The target is the glucose import ATP-binding protein GlcV, and the binder is a nanobody; residues are numbered sequentially along each chain.

Target sequence: MENMIEVKELTKYYNGLAAVDHINVEVEEGEVFGFLGPNGAGKTTTVRILTGIIKPSSGKANIMGFDIQRDPIKAKQMMGIVPELSNAYTELSAWNNLQFMAELYGVPKKDAKQRAEELLMKFDLYGRKDHKVSTFSKGMKQKLIIAMSLMNDPEILFLDEPTSGLDVQSARLIRDTVLDLHKVGKTIFLTTHYMEEANQLCDKIAIINHGKIAAIDAPEKLKNENRRAGMGGG

Starting binder, the first reference: QVQLQESGGGLVQPGGSLRLSCAASGFKSFSDTNRWYRQAPGEEREFVAFINNRTALGNYADSVKGRFTISRDNGKNTLYLQMNSLKPEDTAVYFCVAKTPNRGRSWGQGTQVTVSS

Predicted starting complex, target first:
Amino acid sequence: MENMIEVKELTKYYNGLAAVDHINVEVEEGEVFGFLGPNGAGKTTTVRILTGIIKPSSGKANIMGFDIQRDPIKAKQMMGIVPELSNAYTELSAWNNLQFMAELYGVPKKDAKQRAEELLMKFDLYGRKDHKVSTFSKGMKQKLIIAMSLMNDPEILFLDEPTSGLDVQSARLIRDTVLDLHKVGKTIFLTTHYMEEANQLCDKIAIINHGKIAAIDAPEKLKNENRRAGMGGG
Amino acid sequence: QVQLQESGGGLVQPGGSLRLSCAASGFKSFSDTNRWYRQAPGEEREFVAFINNRTALGNYADSVKGRFTISRDNGKNTLYLQMNSLKPEDTAVYFCVAKTPNRGRSWGQGTQVTVSS
């Protein structure tokens, strides 16, 4: 399946206002796709529609070929989700947070142990696996939350503003984590309002404003277009 | 590092059935292979089916829905494709695929399926 996410004319109204307005998006396997725009532009609303938290007003979206309205349970099974306001169980160890998530996902115990070890090593948290999460830095907590979202071996990872609220060093750690996931071929849909972050992380970026996609292309092409538009005599 | 070996292809009459296998080894991470592709002579490779390794939920290209079934034996690290009601249009080399770093793909040698009256 070449497109893991397909969005056609997706629209969401709130009191007659189009919070998302006839957007079209395609995300390929292994692609890191970014929704870039200011707060209130429709980024979180789009993620909430795609992940089944809210229904669209019109349009369609397919996740791995499953329609989010007709097959919502099947579509959701393909996903790992890190919403903007997310947390780990701070009085549990990193290890126990991962095992708890595996239990919730129904992952067999042997597979859960193996996956947790692999994720803790990949995210450079293995040395602290038995430490309570309350002792973790913000960046370490966010890395663990991303690892928790991967315990069900999802086809697609959704990250809503994954560096929002983090200091510079913690944000850098999370961006490095996303780059590492990209290198191993994970398909990622992320939102951000930081242009440099989108340029650094994404294969393809959609610029969204007032619920509409203003541009969608590779970061290099969008930088060149912005430079020409900003330098135009007009 | 990942090695893929497809088998089970052959010559079959229209309406017949075949079961393809893909043995995978050399694991580095999560699930290495969960997809089948095919390539007819002179054409590009096209998607056939995928399976989610955790839930065993599969999905298919429209051209094969209802006729093909993907499955996996996680204990043997083997991916299967049961192909029923075969048509001449299904004639192709069938491949399983594994992901490699930097969005790369590692393909097996393929197994030929020929559907001819």

Every structure here is a computed model, and whether a replacement strengthens, weakens or keeps binding was likewise judged by computation, not measured at the bench.

What happens if two CDR2 positions and one in CDR1 turn more nonpolar at once, with R35L, G58A and N59I?

Result: This variant is predicted to be harmful, so the reference stands. Binder Arg35 had paired its charge with target Glu29 and Glu155; Leu35 has no lasting contact. Asn59 had hydrogen-bonded to the backbone of Met64, and Ile59 swaps that for nonpolar contact with Phe66, Lys74 and Met78. The whole pose also shifts. Losing polar partners at 35 and 59 probably costs more than the new nonpolar contact returns, though the three replacements can't be separated.

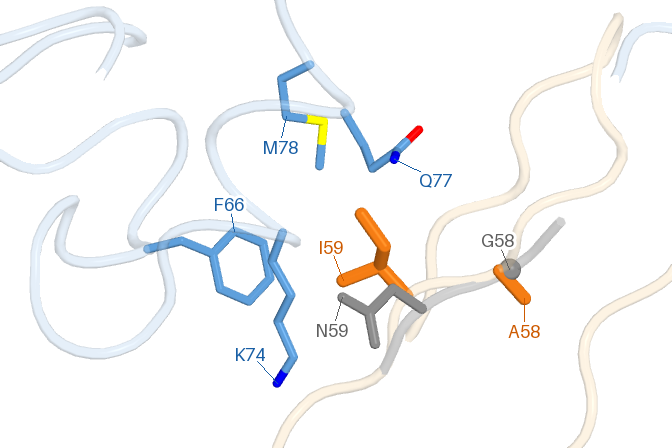
Close-up of N59I and G58A, with the old binder laid onto the new pose: old side chains gray, new ones orange, and target residues Phe66, Lys74, Gln77 and Met78 blue. In every panel, a dashed line is a polar contact in that particular model; the text follows the consensus of the predictions, so the two can differ.

Can CDR2 take an acid in place of a base, R54E, together with the bulkier G58V?

Result: Predicted affinity is far lower, and the reference is kept. Arg54 had hydrogen-bonded to the backbone of target Tyr105 and Asn152 and rested against Val107. The model cannot place the variant reliably, so there are no new contacts to compare. Reversing the charge at 54 is a plausible cause, but G58V may share the blame.

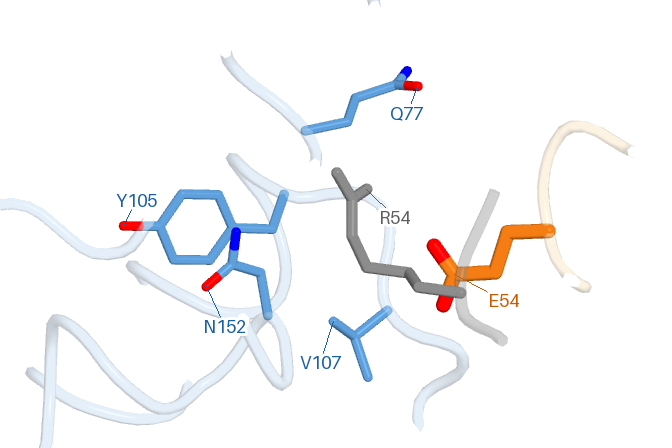
Close-up of R54E with target residues Gln77, Tyr105, Val107 and Asn152.

How does the binder respond to F30L in CDR1, N52S in CDR2 and N102R in CDR3?

Result: The trio is expected to reduce affinity severely, and it is dropped. In the reference, Phe30 touches target Leu119, Asn52 touches Met78, and the backbone of residue 102 hydrogen-bonds with that of Lys183. No trustworthy pose emerges for the variant. Two of the replacements shrink a side chain that was in contact, which may loosen the fit, but nothing here shows which change matters most.

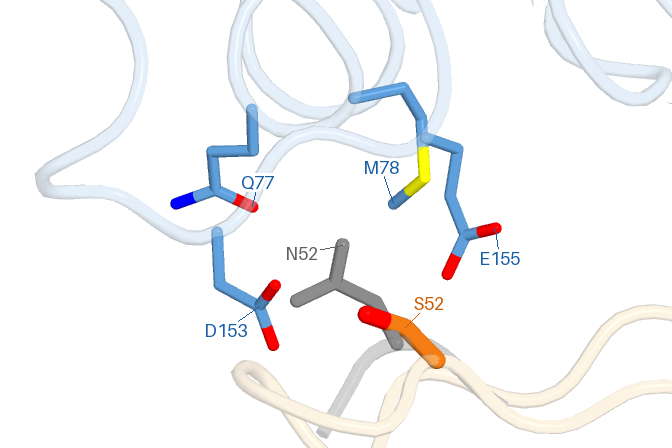
Close-up of N52S with target residues Gln77, Met78, Asp153 and Glu155.

Would a large aromatic side chain suit CDR2 position 55, through T55Y alone?

Result: Yes; the replacement is predicted to be helpful, and this variant becomes the reference. Thr55 touched only target Gln77, while Tyr55 also reaches Asn152. Nearby, Arg54 gives up its backbone hydrogen bonds and forms a salt bridge with Asp111, though it now sits near the like charge of Arg115. Tyrosine's larger, partly polar side chain likely accounts for the gain, since nothing else was changed.

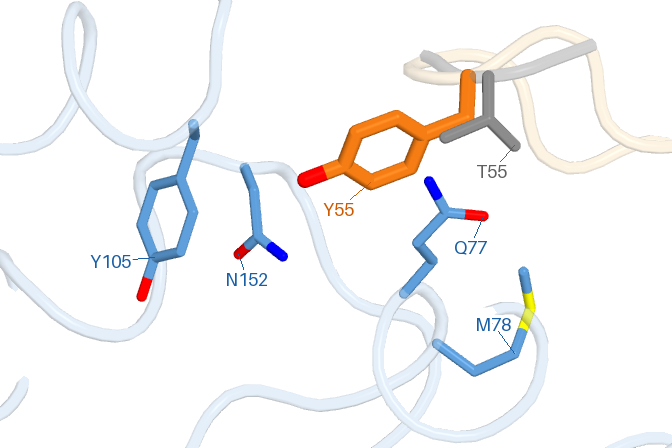
Close-up of T55Y with target residues Gln77, Met78, Tyr105 and Asn152.

With Tyr55 in place, what do D32N in CDR1 and R54Y and L57T in CDR2 do together?

Result: Predicted affinity is higher again, and all three are carried forward. Tyr54 loses the salt bridge with target Asp111 but lies against Val107, Asp111, Asn152 and Asp153. Thr57 keeps Leu57's contacts with Phe66, Lys74 and Met78 and adds a hydrogen bond to Gln77. Residue 32 has no steady contact before or after. Removing Arg54's charge from beside Arg115 may help, but the gain belongs to the set.

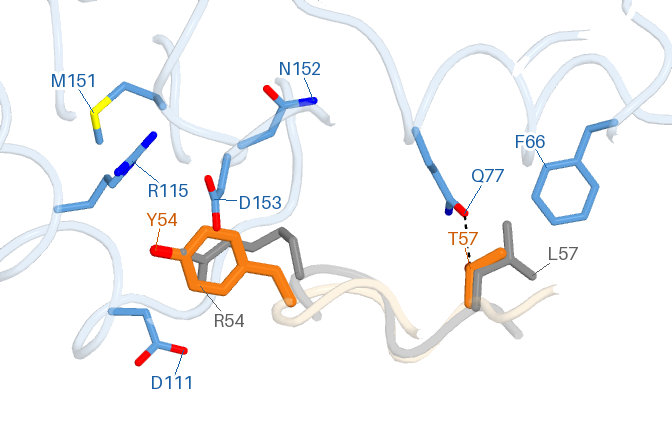
Close-up of R54Y and L57T with target residues Phe66, Gln77, Asp111, Arg115, Met151, Asn152 and Asp153.

Can position 54 be trimmed to a smaller nonpolar side chain, Y54L, alongside K28T in CDR1 and A56G in CDR2?

Result: This variant is expected to enhance affinity and becomes the reference. The contacts don't explain why: Leu54 keeps target Val107 and Asn152 but loses Asp111 and Asp153, and Asn53 drops its hydrogen bond to Asp153. Residues 28 and 56 touch nothing steadily in either version.

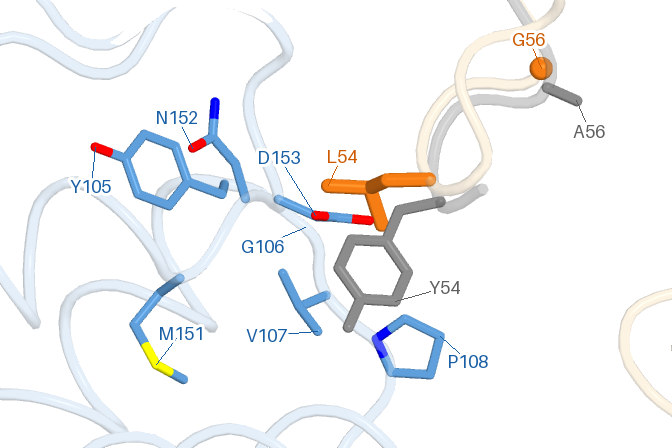
Close-up of Y54L and A56G with target residues Tyr105, Gly106, Val107, Pro108, Met151, Asn152 and Asp153.

Do charged side chains fit at three more places, with I51R and N59D in CDR2 and P101K in CDR3?

Result: They are predicted to be very harmful together, and the reference is unchanged. Asp59 loses Asn59's hydrogen bond to the backbone of target Met64 and only grazes Phe66. Arg51 has no steady partner, Lys101 makes only slight contact with Lys183 and Val184, and Phe47 comes away from Met1. Charges without a matching partner are a likely handicap, though no single one is isolated.

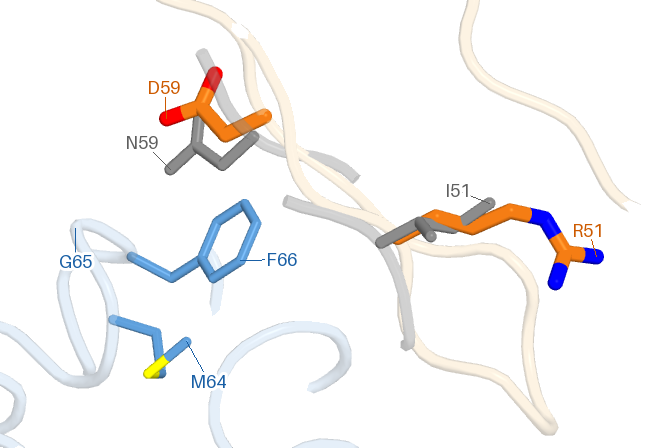
Close-up of N59D and I51R with target residues Met64, Gly65 and Phe66.

What if Tyr55 loses only its hydroxyl, Y55F, while F30Q and K99Y change CDR1 and CDR3?

Result: Predicted affinity is lower, so the reference remains. Phe55 touches more of the target, including Gly106, Val107 and Asn152, yet loses Tyr55's hydrogen bond to the backbone of Tyr105. Gln30 trades Leu119 and Lys122 for Glu118. Tyr99 replaces a salt bridge with Glu29 by a hydrogen bond and meets Gly185. The lost polar interactions may outweigh the added contact, but which replacement is at fault stays open.

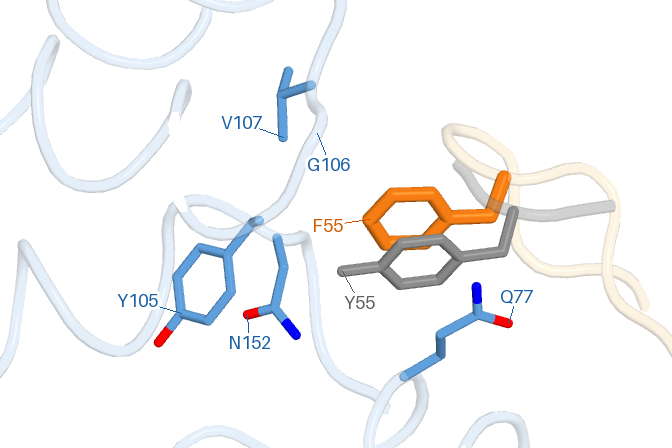
Close-up of Y55F with target residues Gln77, Tyr105, Gly106, Val107 and Asn152.

Must CDR1 position 35 carry a positive charge, or will R35Y do?

Result: This lone replacement is predicted to be harmless, with affinity about level, and it is not carried forward. Arg35's salt bridges with target Glu29 and Glu155 go, but Tyr35 hydrogen-bonds to Glu155. Thr33 also gains a hydrogen bond there as Asn34 loses its own. Keeping a polar link to Glu155 probably offsets the missing charge.

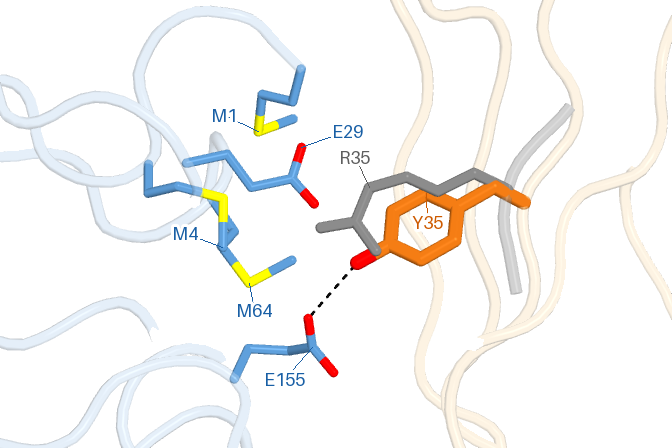
Close-up of R35Y with target residues Met1, Met4, Glu29, Met64 and Glu155.

Then can position 35 be small, R35S, if F50Y adds a hydroxyl in CDR2 and P101L adds bulk in CDR3?

Result: The combination is expected to reduce affinity, and the reference holds. Tyr50 keeps target Met64 and Met78 and gains a hydrogen bond to Glu155, while Leu101 gains Leu119 and Lys122. Ser35, however, has no steady contact. It is probably too small to replace Arg35's link to Glu155, as Tyr35 could, although the other two changes are not cleared.

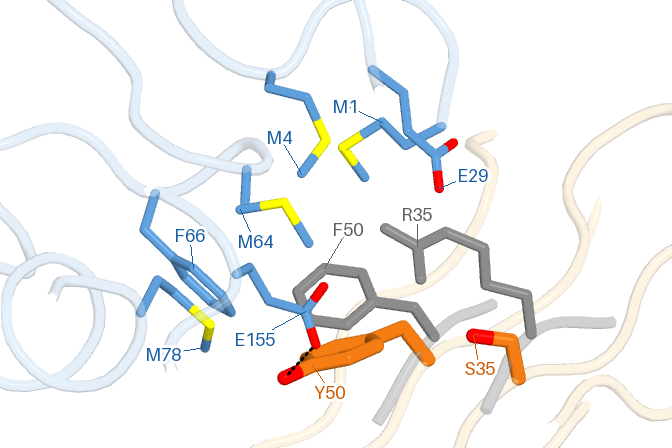
Close-up of F50Y and R35S with target residues Met1, Met4, Glu29, Met64, Phe66, Met78 and Glu155.

Could longer side chains reach further, with F30M and N34Q in CDR1 and N52R in CDR2?

Result: Predicted affinity falls sharply, and the variant is set aside. Arg52 does gain hydrogen bonds to the backbone of target Gln77, Asn152 and Asp153. Yet the pose shifts: Tyr55 leaves Gln77, and Thr57 leaves Phe66 and Lys74. Met30 touches nothing steadily, and Gln34 loses Asn34's hydrogen bond to Glu155. The added bulk may disturb neighbours that already fit.

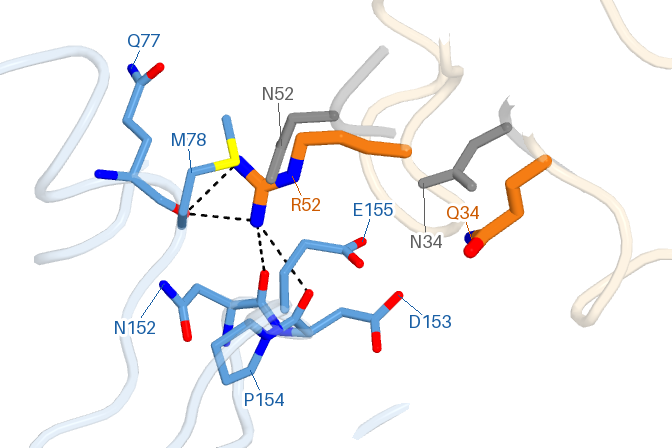
Close-up of N52R and N34Q with target residues Gln77, Met78, Asn152, Asp153, Pro154 and Glu155.

How well are S29D and N32Q in CDR1 tolerated when F50S joins them in CDR2?

Result: Badly; the trio is predicted to be strongly harmful, and the reference stays. Ser29 had hydrogen-bonded to target Arg115 and Glu118, and Phe50 had rested on Met64 and Met78. The variant's pose is too uncertain to read. Replacing a large nonpolar side chain with small, polar serine likely forfeits the contact with those methionines, but the acid at 29 could also contribute.

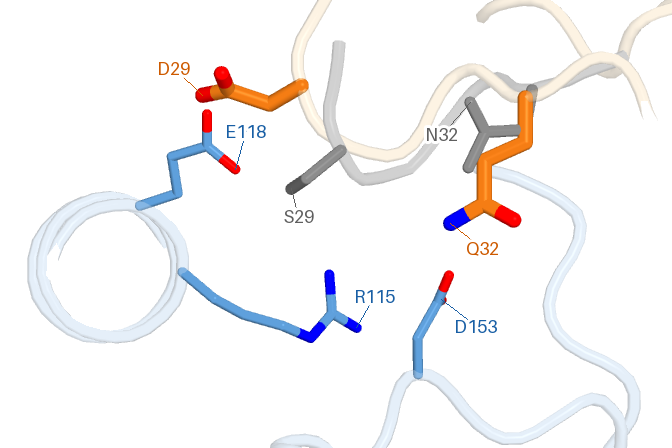
Close-up of S29D and N32Q, with the variant laid onto the earlier design's pose, and target residues Arg115, Glu118 and Asp153.

What if position 29 becomes nonpolar, S29V, and CDR3 gains an aromatic side chain, P101F?

Result: No real change in affinity is predicted, so the reference is retained. Val29 loses the hydrogen bonds to target Arg115 and Glu118 and touches Asp111 instead. Phe101 reaches Leu119, Lys122, Phe123 and Leu181, where Pro101 made only slight contact with Lys183. The gain at 101 may balance the loss at 29.

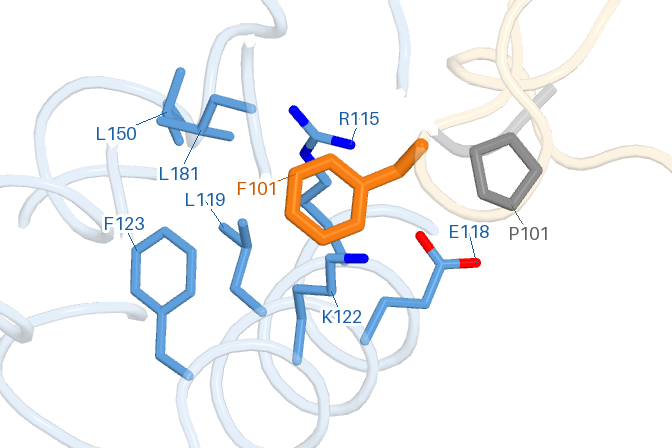
Close-up of P101F, with the old binder laid onto the new pose, and target residues Arg115, Glu118, Leu119, Lys122, Phe123, Leu150 and Leu181.

Does an aromatic, polar side chain suit CDR2 position 52, N52H, when paired with S29N in CDR1?

Result: The pair is predicted to be helpful and becomes the reference. His52 keeps target Met78, touches Asp153, and hydrogen-bonds to the backbone of Gln77, Asn152 and Asp153. Asn29 loses Ser29's contacts with Arg115 and Glu118. Arg52 made the same backbone hydrogen bonds in a much weaker variant, so they cannot be the whole story; histidine's smaller size may let it fit without displacing its neighbours.

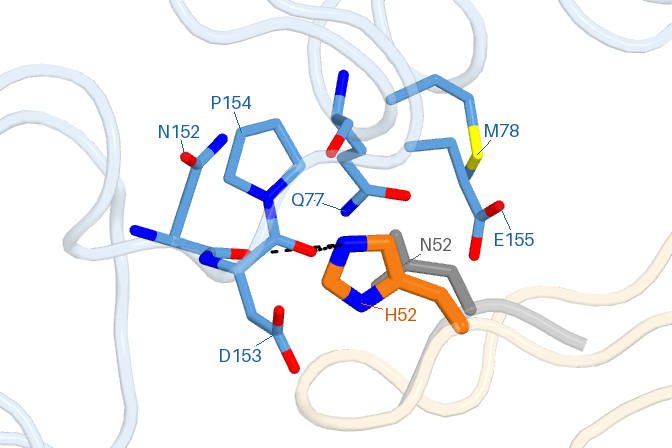
Close-up of N52H with target residues Gln77, Met78, Asn152, Asp153, Pro154 and Glu155.

Can CDR3 be rebuilt with K99R, P101F and N102L together?

Result: Affinity is predicted to stay about the same, and the reference is not replaced. The pose shifts. Arg99 loses Lys99's salt bridge with target Glu29 and sits near Lys186, a like charge. His52 loses its hydrogen bonds to the backbone of Gln77 and Asn152. In return, Phe101 and Leu102 lie against Glu118 and Leu119, with Phe101 also reaching Leu150. These new nonpolar contacts may compensate for the polar losses.

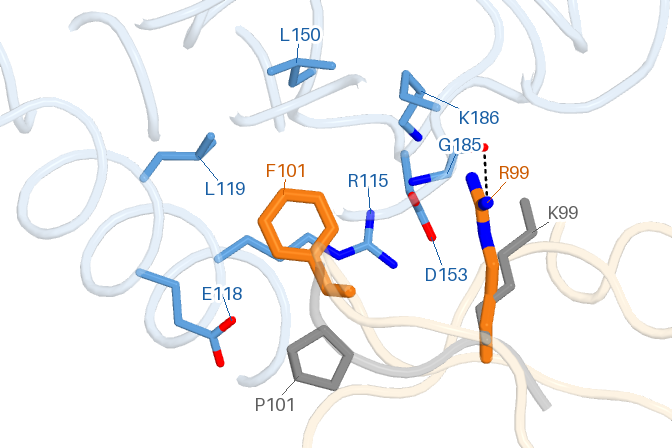
Close-up of K99R and P101F, with the old binder laid onto the new pose, and target residues Arg115, Glu118, Leu119, Leu150, Asp153, Gly185 and Lys186.

Is a still larger aromatic better at CDR2 position 55, with Y55W, while R103K keeps the charge in CDR3?

Result: No; the variant is expected to reduce affinity, and the reference survives. Trp55 hydrogen-bonds to the backbone of target Gln77 rather than Tyr105 and loses Asn152. Lys103 only grazes Gly30 and Asp203, where Arg103 had a salt bridge with Asp203. That weakened charge pairing may matter, but the two replacements are not separated.

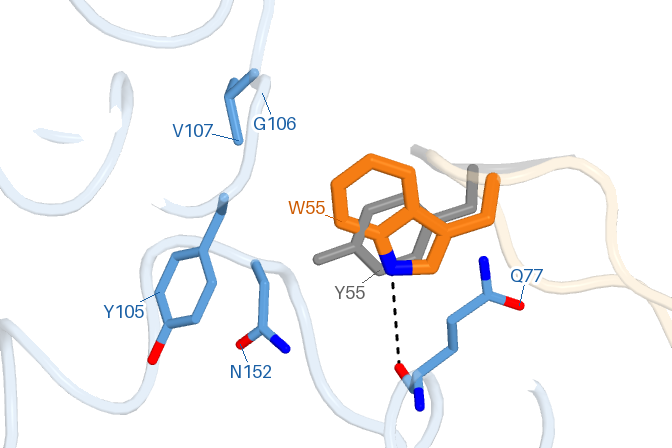
Close-up of Y55W with target residues Gln77, Tyr105, Gly106, Val107 and Asn152.

The overall best is therefore the variant that brought in S29N and N52H on top of the earlier gains. Its predicted affinity is far higher than the starting binder's.

Final binder: QVQLQESGGGLVQPGGSLRLSCAASGFTNFSNTNRWYRQAPGEEREFVAFIHNLYGTGNYADSVKGRFTISRDNGKNTLYLQMNSLKPEDTAVYFCVAKTPNRGRSWGQGTQVTVSS

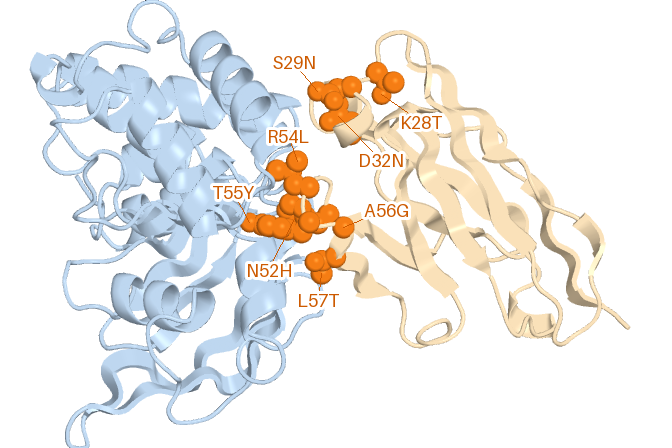
The whole final complex, with the target pale blue, the binder pale orange, and the side chains that differ from the start shown as orange spheres.

What does this target want from a binder? The predictions favor a CDR2 that mixes nonpolar and polar contact. Tyr55 has the clearest support, having helped alone; Phe and Trp there appeared only in weaker combinations. At 54, uncharged Tyr and then Leu came with gains, whereas Glu came with a large loss. His52 and Thr57 joined helpful sets, offering hydrogen bonds around Gln77 and, for His52, Asn152 and Asp153. Phe50 suits Met64 and Met78, and Asn59 suits the backbone of Met64; every replacement tried at either sat in a losing variant.

Around the target's acids, Arg35 serves Glu29 and Glu155, and Arg103 serves Asp203. Tyr is an acceptable substitute at 35, while Leu and Ser came with losses. Lys99 pairs with Glu29, but its importance is less certain, since one variant without that salt bridge held level. Position 101 tolerated Phe in two variants without improving.

The predictions advise against new acids at 29, 54 or 59, small side chains at 50, and bulky Arg at 52. Most of these warnings come from combined replacements, so they are leads to test one at a time rather than settled rules.